Refining a minibinder against leucine-rich repeat-containing protein 57

A cysteine, set in a loop among polar and charged neighbours, was the most distinctive residue of the site considered here. It belonged to the target, leucine-rich repeat-containing protein 57 from Aphidinae aphids, possibly represented by only one domain.

Target sequence: MGNTASLKNHVETSRKTGVLNLSDSHLKQYPDSIDVLHSSLRNLELSKNKLKVLPKSIGQFKELKILNVSNNSLENLPEEINCLSKIETLQVNCNLLKSLPPMNNLIFLKRASFGDDQLSIFPEFLCELKHLEALDISKNNITQLPELIKQSKLVELNLNQNQIRKLPSALAQCPRLKTLRVEENCLELDDIPKELLTSSKVSLLCVEGNLFDMKSLLALEEYSIYMTRYTEVKKKMF

The starting design, a helical minibinder of 73 residues: SLKELVERVRSVLQLVNREERSELRAALRELQQAVQRNGGNPDSPEVREAMSALEELVERLKAKVAARRRAAQ

Structure prediction before any mutation:
């Protein structure tokens, strides 16, 4: 329910907990009244509403560690998102984003998701974030990855359902990348660099639904080297 | 070639609306499935037919985008 009394109660409770949950609250506009919480709020949940804009004041939540604005109608994020210097988790899935503002100041960001948006260019600045371990950028319009990807500290990268035509050999140089999901893209077999199979840290490579027969991948000598890494990880899970 | 077709799809994807994007993704999915069913052979009749269908969709959507741009002028 979106009545005024309910919002006042949520704000009062969140002063004590540091958590404000306004998910699925029929919001058409950002509720400016929550800005009184900018000095104490650690977790802001605004998912499943009809927000078209986040105000510049979003950057005033200096203690915020978690922001979820997934399942809204956002076409842009304000540049002030970069002021959220303590943020660890940013969820912006299922919006209408065509681009992202710079986020280089989000030095504690560990998990980011921009799945099911309208991004066409991989946001290169994410590769420079030292603590970013998990990125979901699935269901966008991305066609290629930058060479800078080799500098990223990503452990999990989800690129499922994009239009990626070639995987750069720079992916094999990623120091921590274990899980790479590139299902349902536009790869032919030769677009998977052999170095990704033979000399990377990737132990879970998901490439189904591309433009080649999986049996052809399985037949490569280089694939057996990757399978050794996959098998060793699977053994540790038992 | 499949790569040339993918490049043409790319040029249109940045110009289409959400519904048109969904149409393109569905047609790409059908092409991907045809490739898999035919052992990765791009010259098989089923793959060529899926490629032709995707090409027709691309041209139709380019025409829609062009019509919208003319109406906005």
């Amino acid at each position: 329910m979106g009545n005024t009394a309910s919002l006042k109660n949520h704000v009062e409770t969140s002063r004590k907990t540091g958590v404000l949950n306004l998910s699925d609250s029929h919001l058409k506009q950002y509720p400016d009244s929550i800005d009184v919480l900018h000095s104490s709020l650690r977790n802001l949940e605004l998912s499943k509403n009809k927000l078209k804009v986040l105000p510049k004041s979003i950057g005033q939540f200096k203690e915020l560690k978690i922001l979820n604005v997934s399942n809204n109608s956002l076409e842009n994020l304000p540049e002030e998102i970069n002021c959220l210097s303590k943020i660890e988790t940013l969820q912006v899935n299922c919006n209408l984003l065509k681009s992202l503002p710079p986020m280089n100041n989000l030095i504690f960001l560990k998990r980011a998701s921009f799945g099911d948006d309208q991004l066409s260019i991989f946001p290169e600045f994410l590769c420079e974030l030292k603590h970013l371990e998990a990125l979901d950028i699935s269901k966008n319009n991305i066609t290629q990855l930058p060479e800078l990807i080799k500098q990223s500290k990503l452990v999990e990268l989800n690129l499922n359902q994009n239009q990626i035509r070639k995987l750069p050999s720079a992916l094999a140089q990623c120091p921590r990348l274990k899980t790479l999901r590139v299902e349902e893209n536009c790869l032919e077999l030769d677009d998977i660099p052999k170095e990704l199979l033979t000399s990377s840290k990737v132990s879970l490579l998901c490439v189904e639904g591309n433009l080649f027969d999986m049996k052809s991948l399985l037949a490569l000598e280089e694939y057996s080297i990757y399978m050794t890494r996959y098998t060793e990880v699977k053994k540790k899970m038992f | 070639s499949l790569k040339e077709l993918v490049e043409r799809v790319r040029s249109v994807l940045q110009l289409v609306n959400r519904e048109e994007r969904s149409e393109l993704r569905a047609a790409l999915r059908e092409l991907q499935q045809a490739v898999q069913r035919n052992g990765g052979n791009p010259d098989s009749p089923e793959v060529r037919e899926a490629m032709s269908a995707l090409e027709e969709l691309v041209e139709r959507l380019k025409a829609k985008v062009a019509a919208r741009r003319r109406a906005a002028q």

Every structure and change in binding described here came from computational prediction, not from observation. Each round altered the parent, meaning the best design so far, and was compared with it. The starting design had no reliably predicted position on the target.

The opening round combined Arg29Tyr and Gln36Phe in the binder's second helix, and the variant was predicted to bind less strongly than the parent. Two polar side chains had become aromatic, but with neither design reliably placed, contacts could not explain the result.

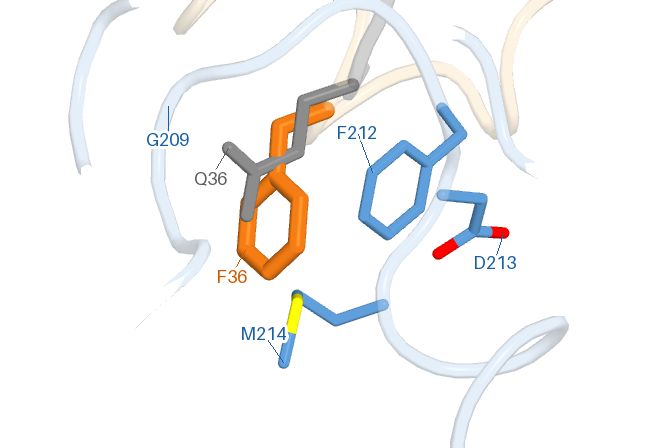
Gln36Phe near target Gly209, Phe212, Asp213 and Met214, with the old side chain gray, the new one orange and target residues blue, as in all close-ups. Only one of the repeated predictions is pictured each time, with dashes for its possible hydrogen bonds; the text goes by what most predictions agree on, which may be fewer bonds.

Leu13Met, in the first helix, probably left modelled binding about as tight as before. The methionine did find a place against target Asn141 and Gln163, but the parent was retained.

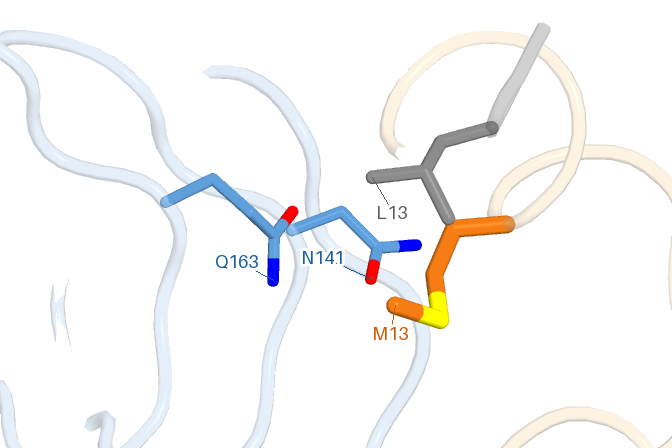
Leu13Met with target Asn141 and Gln163.

Adding Lys3Glu was expected to make binding weaker. It reversed a charge near the start of the first helix, and the binder's placement remained uncertain.

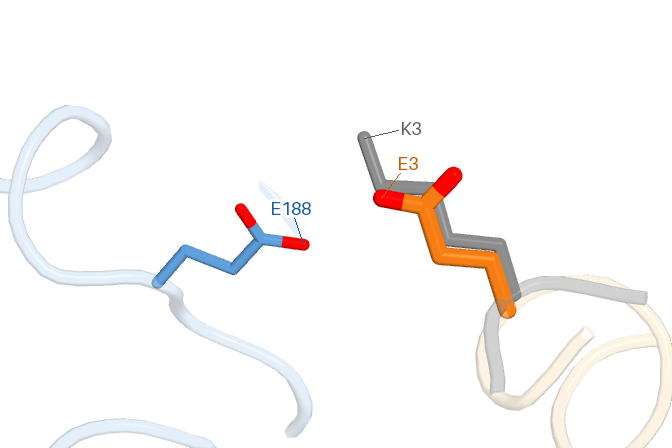
Lys3Glu near target Glu188, with the old binder laid onto the new pose.

With Val35Phe and Gln36Leu together, binding was expected to decrease. The end of the second helix became more hydrophobic, yet no dependable interface emerged, and neither substitution could be blamed alone.

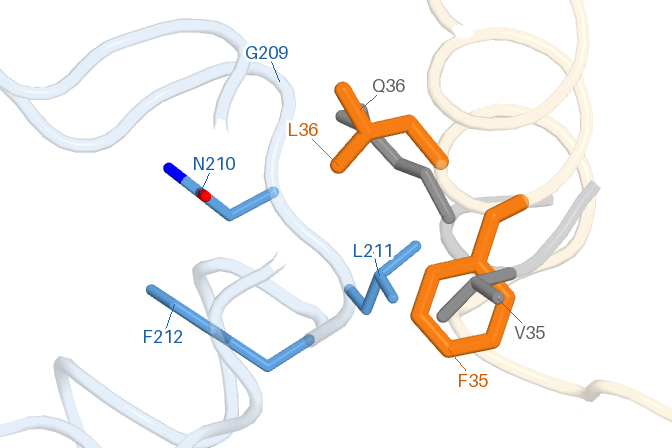
Val35Phe and Gln36Leu with target Gly209, Asn210, Leu211 and Phe212.

Following Lys3Asp, the binder was predicted to bind more weakly. Both acids had now fared worse than lysine here, suggesting that negative charge was unwelcome, though no trustworthy contacts were available to show why.

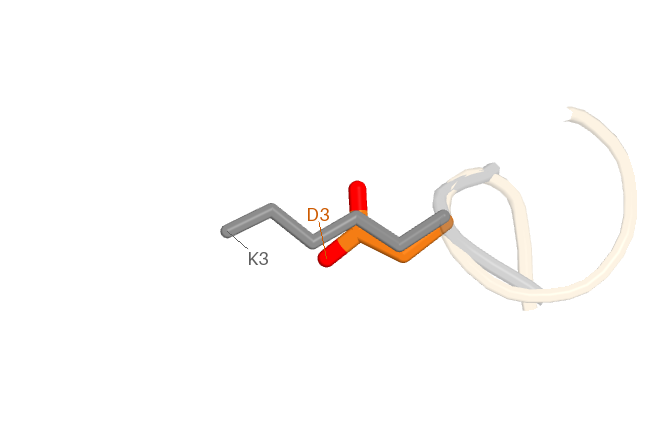
Lys3Asp, with the old binder laid onto the new pose and no target residue close enough to draw.

The pair Leu2Met and Arg29Asn gave a looser predicted hold on the target. Both variants lacking Arg29 had done worse, but each carried a second substitution and neither docked convincingly, so the cause stayed open.

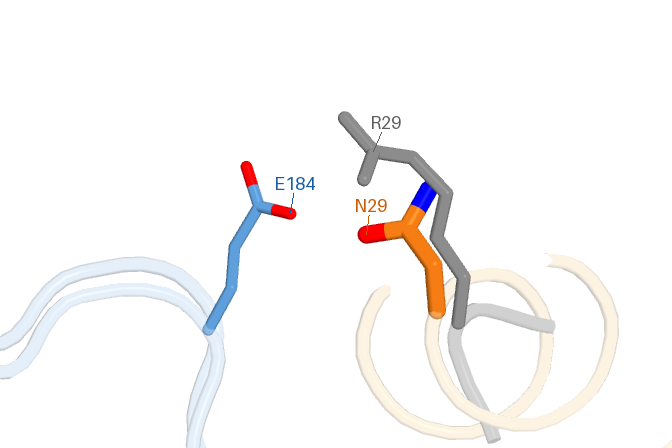
Arg29Asn with target Glu184.

The Gln14Tyr variant seemed, in the model, to bind less strongly than the parent. An aromatic ring at this point of the first helix left the binding arrangement unresolved.

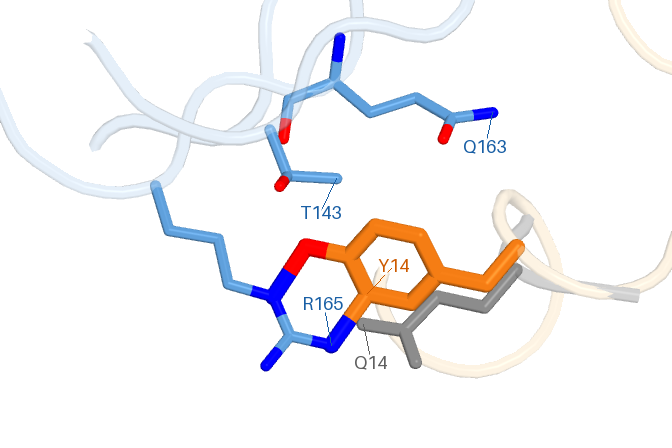
Gln14Tyr near target Thr143, Gln163 and Arg165, with the old binder laid onto the new pose.

Arg10Asn, also in the first helix, made predicted binding far tighter. The binder now took up a well-defined position, with Asn10 resting against target Thr143 and Gln163. Target Arg165 lay close by, so a plausible inference was that the long, positive arginine had been crowded or repelled where a short, neutral amide fitted. This variant became the parent.

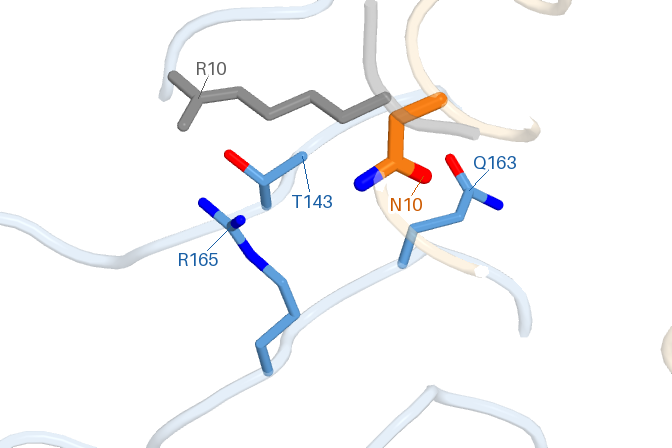
Arg10Asn with target Thr143, Gln163 and Arg165.

Adding Gln32Arg to the second helix was expected to weaken binding. Gln32 had hydrogen-bonded to the backbone of target Asn185 and Gly209. Arginine kept those bonds and also reached the backbone of Glu184, but binder Leu28 came away from target Cys186, and binder Val35 from target Phe212. The longer side chain may have gained polar contact at the cost of its neighbours' packing, and Gln32 stayed.

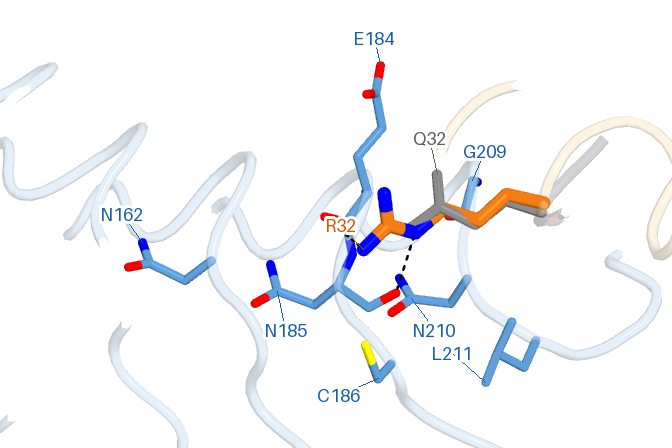
Gln32Arg with target residues including Glu184, Asn185, Cys186 and Gly209.

When Leu13Met was tried on the parent carrying Asn10, binding was expected to increase. Leu13 had lain against target Gln163, with its backbone hydrogen-bonded to Asn141. Methionine lost that bond but packed against both residues, perhaps because its flexible, unbranched chain could follow their surface. The substitution was kept, and showed that a change with little effect in one background could help in another.

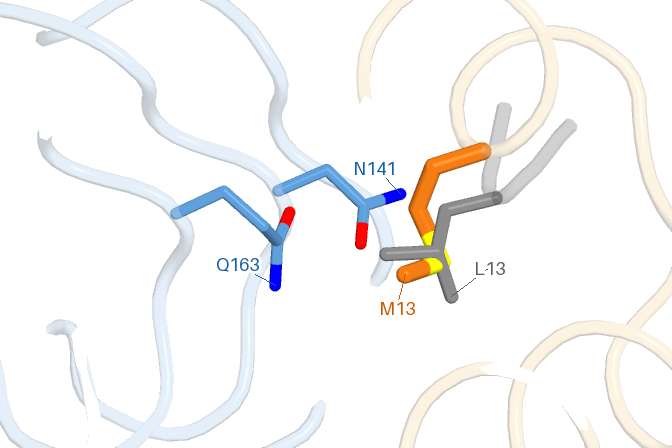
Leu13Met in the Asn10 background, with target Asn141 and Gln163.

Following Val6Leu, the binder was predicted to bind more strongly. In the first helix, Val6 had touched target Arg165 and Cys186, whereas the longer leucine spanned Cys186 and Leu211, a suitably hydrophobic pair. Binder Asn10 gained hydrogen bonds to Gln163 and the Asn141 backbone, and binder Arg25 to the Lys139 backbone. These gains apparently outweighed the loss of binder Lys3's contacts with Glu188 and Asp191, and of binder Leu31's with Leu211. Leu6 was carried forward.

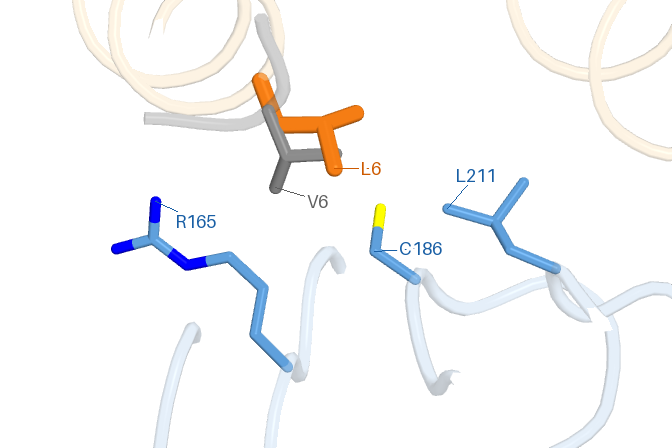
Val6Leu with target Arg165, Cys186 and Leu211.

Asn10Ser with Arg21Glu left the binder holding the target about as tightly as the parent, by prediction. Serine gave up asparagine's contacts with target Asn141, Thr143 and Gln163 and hydrogen-bonded to Arg165 instead. In the second helix, Arg21 had formed a salt bridge with target Asp116 and bonded to the backbone of Asp117 and Lys139, while glutamate only grazed the surface. Binder Glu7 lost its salt bridge to Arg165, but binder Lys3 gained bridges to Glu188 and Asp191. Gains and losses may have cancelled, and the parent stood.

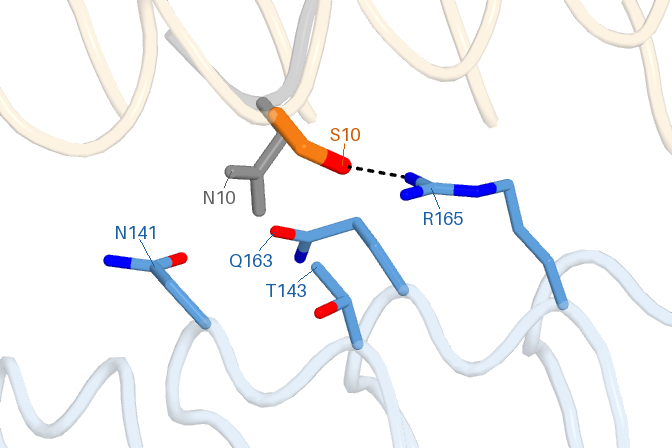
Asn10Ser with target Asn141, Thr143, Gln163 and Arg165.

The variant with Gln36Asp and Pro42Lys seemed, by computation, to bind more strongly. Gln36 had hardly reached the target, whereas aspartate lay against Asp213 and hydrogen-bonded to the backbone of Met214, in a target helix. Pro42, in a binder loop, had made no lasting contact. Lysine there formed a salt bridge with target Glu188, packed along Leu211 and bonded to its backbone. Binder Leu31 also regained Leu211. Both new side chains found partners, so their shares of the gain could not be separated, and both entered the parent.

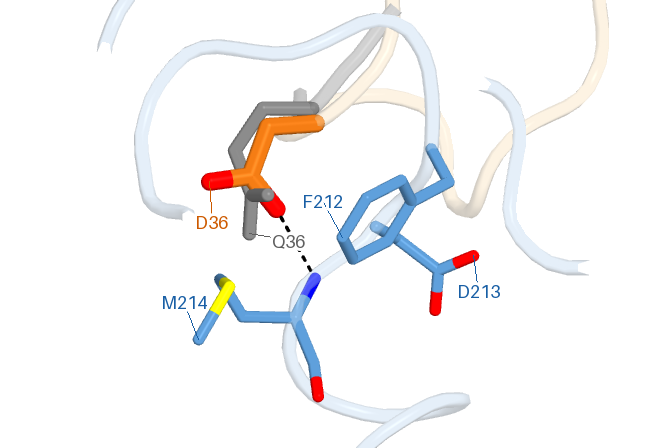
Gln36Asp with target Phe212, Asp213 and Met214.

Met13Tyr probably left modelled binding less tight. The ring packed on target Asn140 and Asn141, abandoning the Gln163 that methionine had touched. Binder Asn10 traded its hydrogen bond with Gln163 for one with Asn141, binder Leu6 left Leu211, and binder Arg25 lost its bond to Lys139. The rigid ring had perhaps shifted the helix, and methionine was retained.

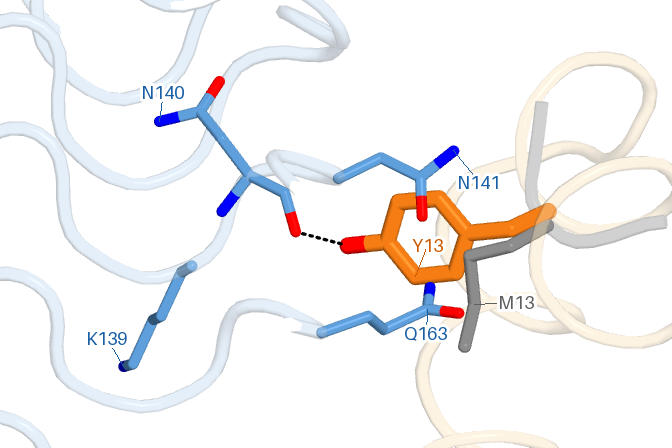
Met13Tyr with target Lys139, Asn140, Asn141 and Gln163.

Adding Leu6Phe was expected to make binding far weaker. Phenylalanine touched target Cys186 and Leu211 just as leucine had, while binder Asp36 lost its packing on Asp213 and binder Arg25 gained a bond to the Asn140 backbone. Such small shifts did not explain so large a drop, though the ring may have been too bulky for the space. Leucine stayed.

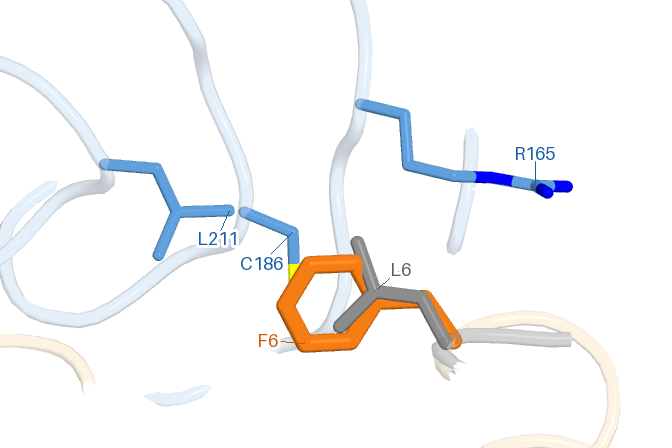
Leu6Phe with target Arg165, Cys186 and Leu211.

With Lys3Arg and Leu6Arg together, binding was expected to fall far below the parent's. Lys3 had only brushed target Arg165, and Arg3 made no persistent contact. Arg6 kept leucine's partners, bonded to the Cys186 backbone and formed salt bridges with target Glu188 and Asp191, but also lay against Arg165. Binder Asn10 lost its hydrogen bonds, and binder Lys42 its packing on Leu211. A charge in a hydrophobic spot, beside another arginine, may have cost more than the bridges repaid, although Leu6Arg was never tested alone.

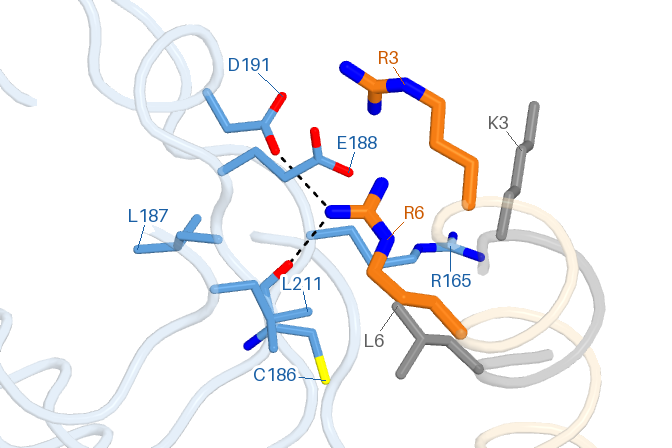
Leu6Arg and Lys3Arg with target residues including Arg165, Cys186, Glu188, Asp191 and Leu211.

The best design overall carried Val6Leu, Arg10Asn, Leu13Met, Gln36Asp and Pro42Lys. It was predicted to bind far better than the starting design, through an interface modelled with confidence.

Its sequence: SLKELLERVNSVMQLVNREERSELRAALRELQQAVDRNGGNKDSPEVREAMSALEELVERLKAKVAARRRAAQ

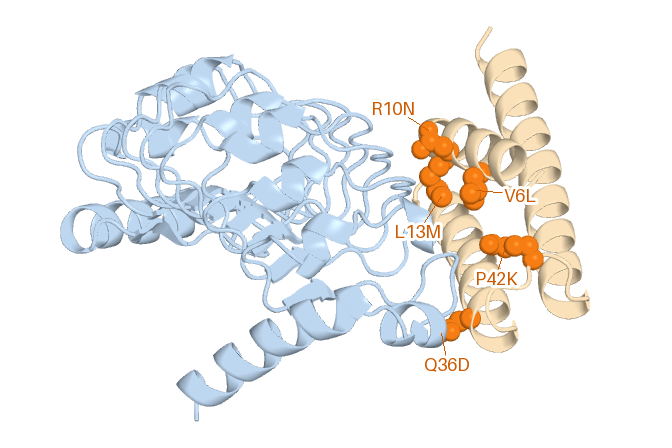
The whole final complex, with the target pale blue, the binder pale orange and the side chains that differ from the start as orange spheres.

On the binder's first helix, the predictions favored a medium-sized aliphatic side chain at position 6, leucine, against target Cys186 and Leu211. Position 10 suited a short, neutral, polar residue, with asparagine fitting among target Asn141, Thr143 and Gln163, and position 13 suited flexible methionine over Asn141 and Gln163. On the second helix, they favored glutamine at 32 for the backbone of target Asn185 and Gly209, with binder Leu31 and Val35 covering the patch formed by Leu211 and Phe212. Aspartate at 36 and lysine at 42 were favored as a pair, reaching the target's Met214 backbone and Glu188 respectively.

Charged binder residues completed the modelled interface, although none was tested alone: Glu7 paired with target Arg165, Arg18 and Arg21 with Asp116, and Arg29 with Glu184, while Arg25 bonded to the Lys139 backbone. The predictions argued against phenylalanine at 6, tyrosine at 13, and arginine at 10, at 32, or at 3 and 6 together. More tentatively, since those designs were never reliably placed, they disfavored acids at 3 and tyrosine at 14. Side chains that fitted without unseating their neighbours tended to fare better than those that merely added contacts.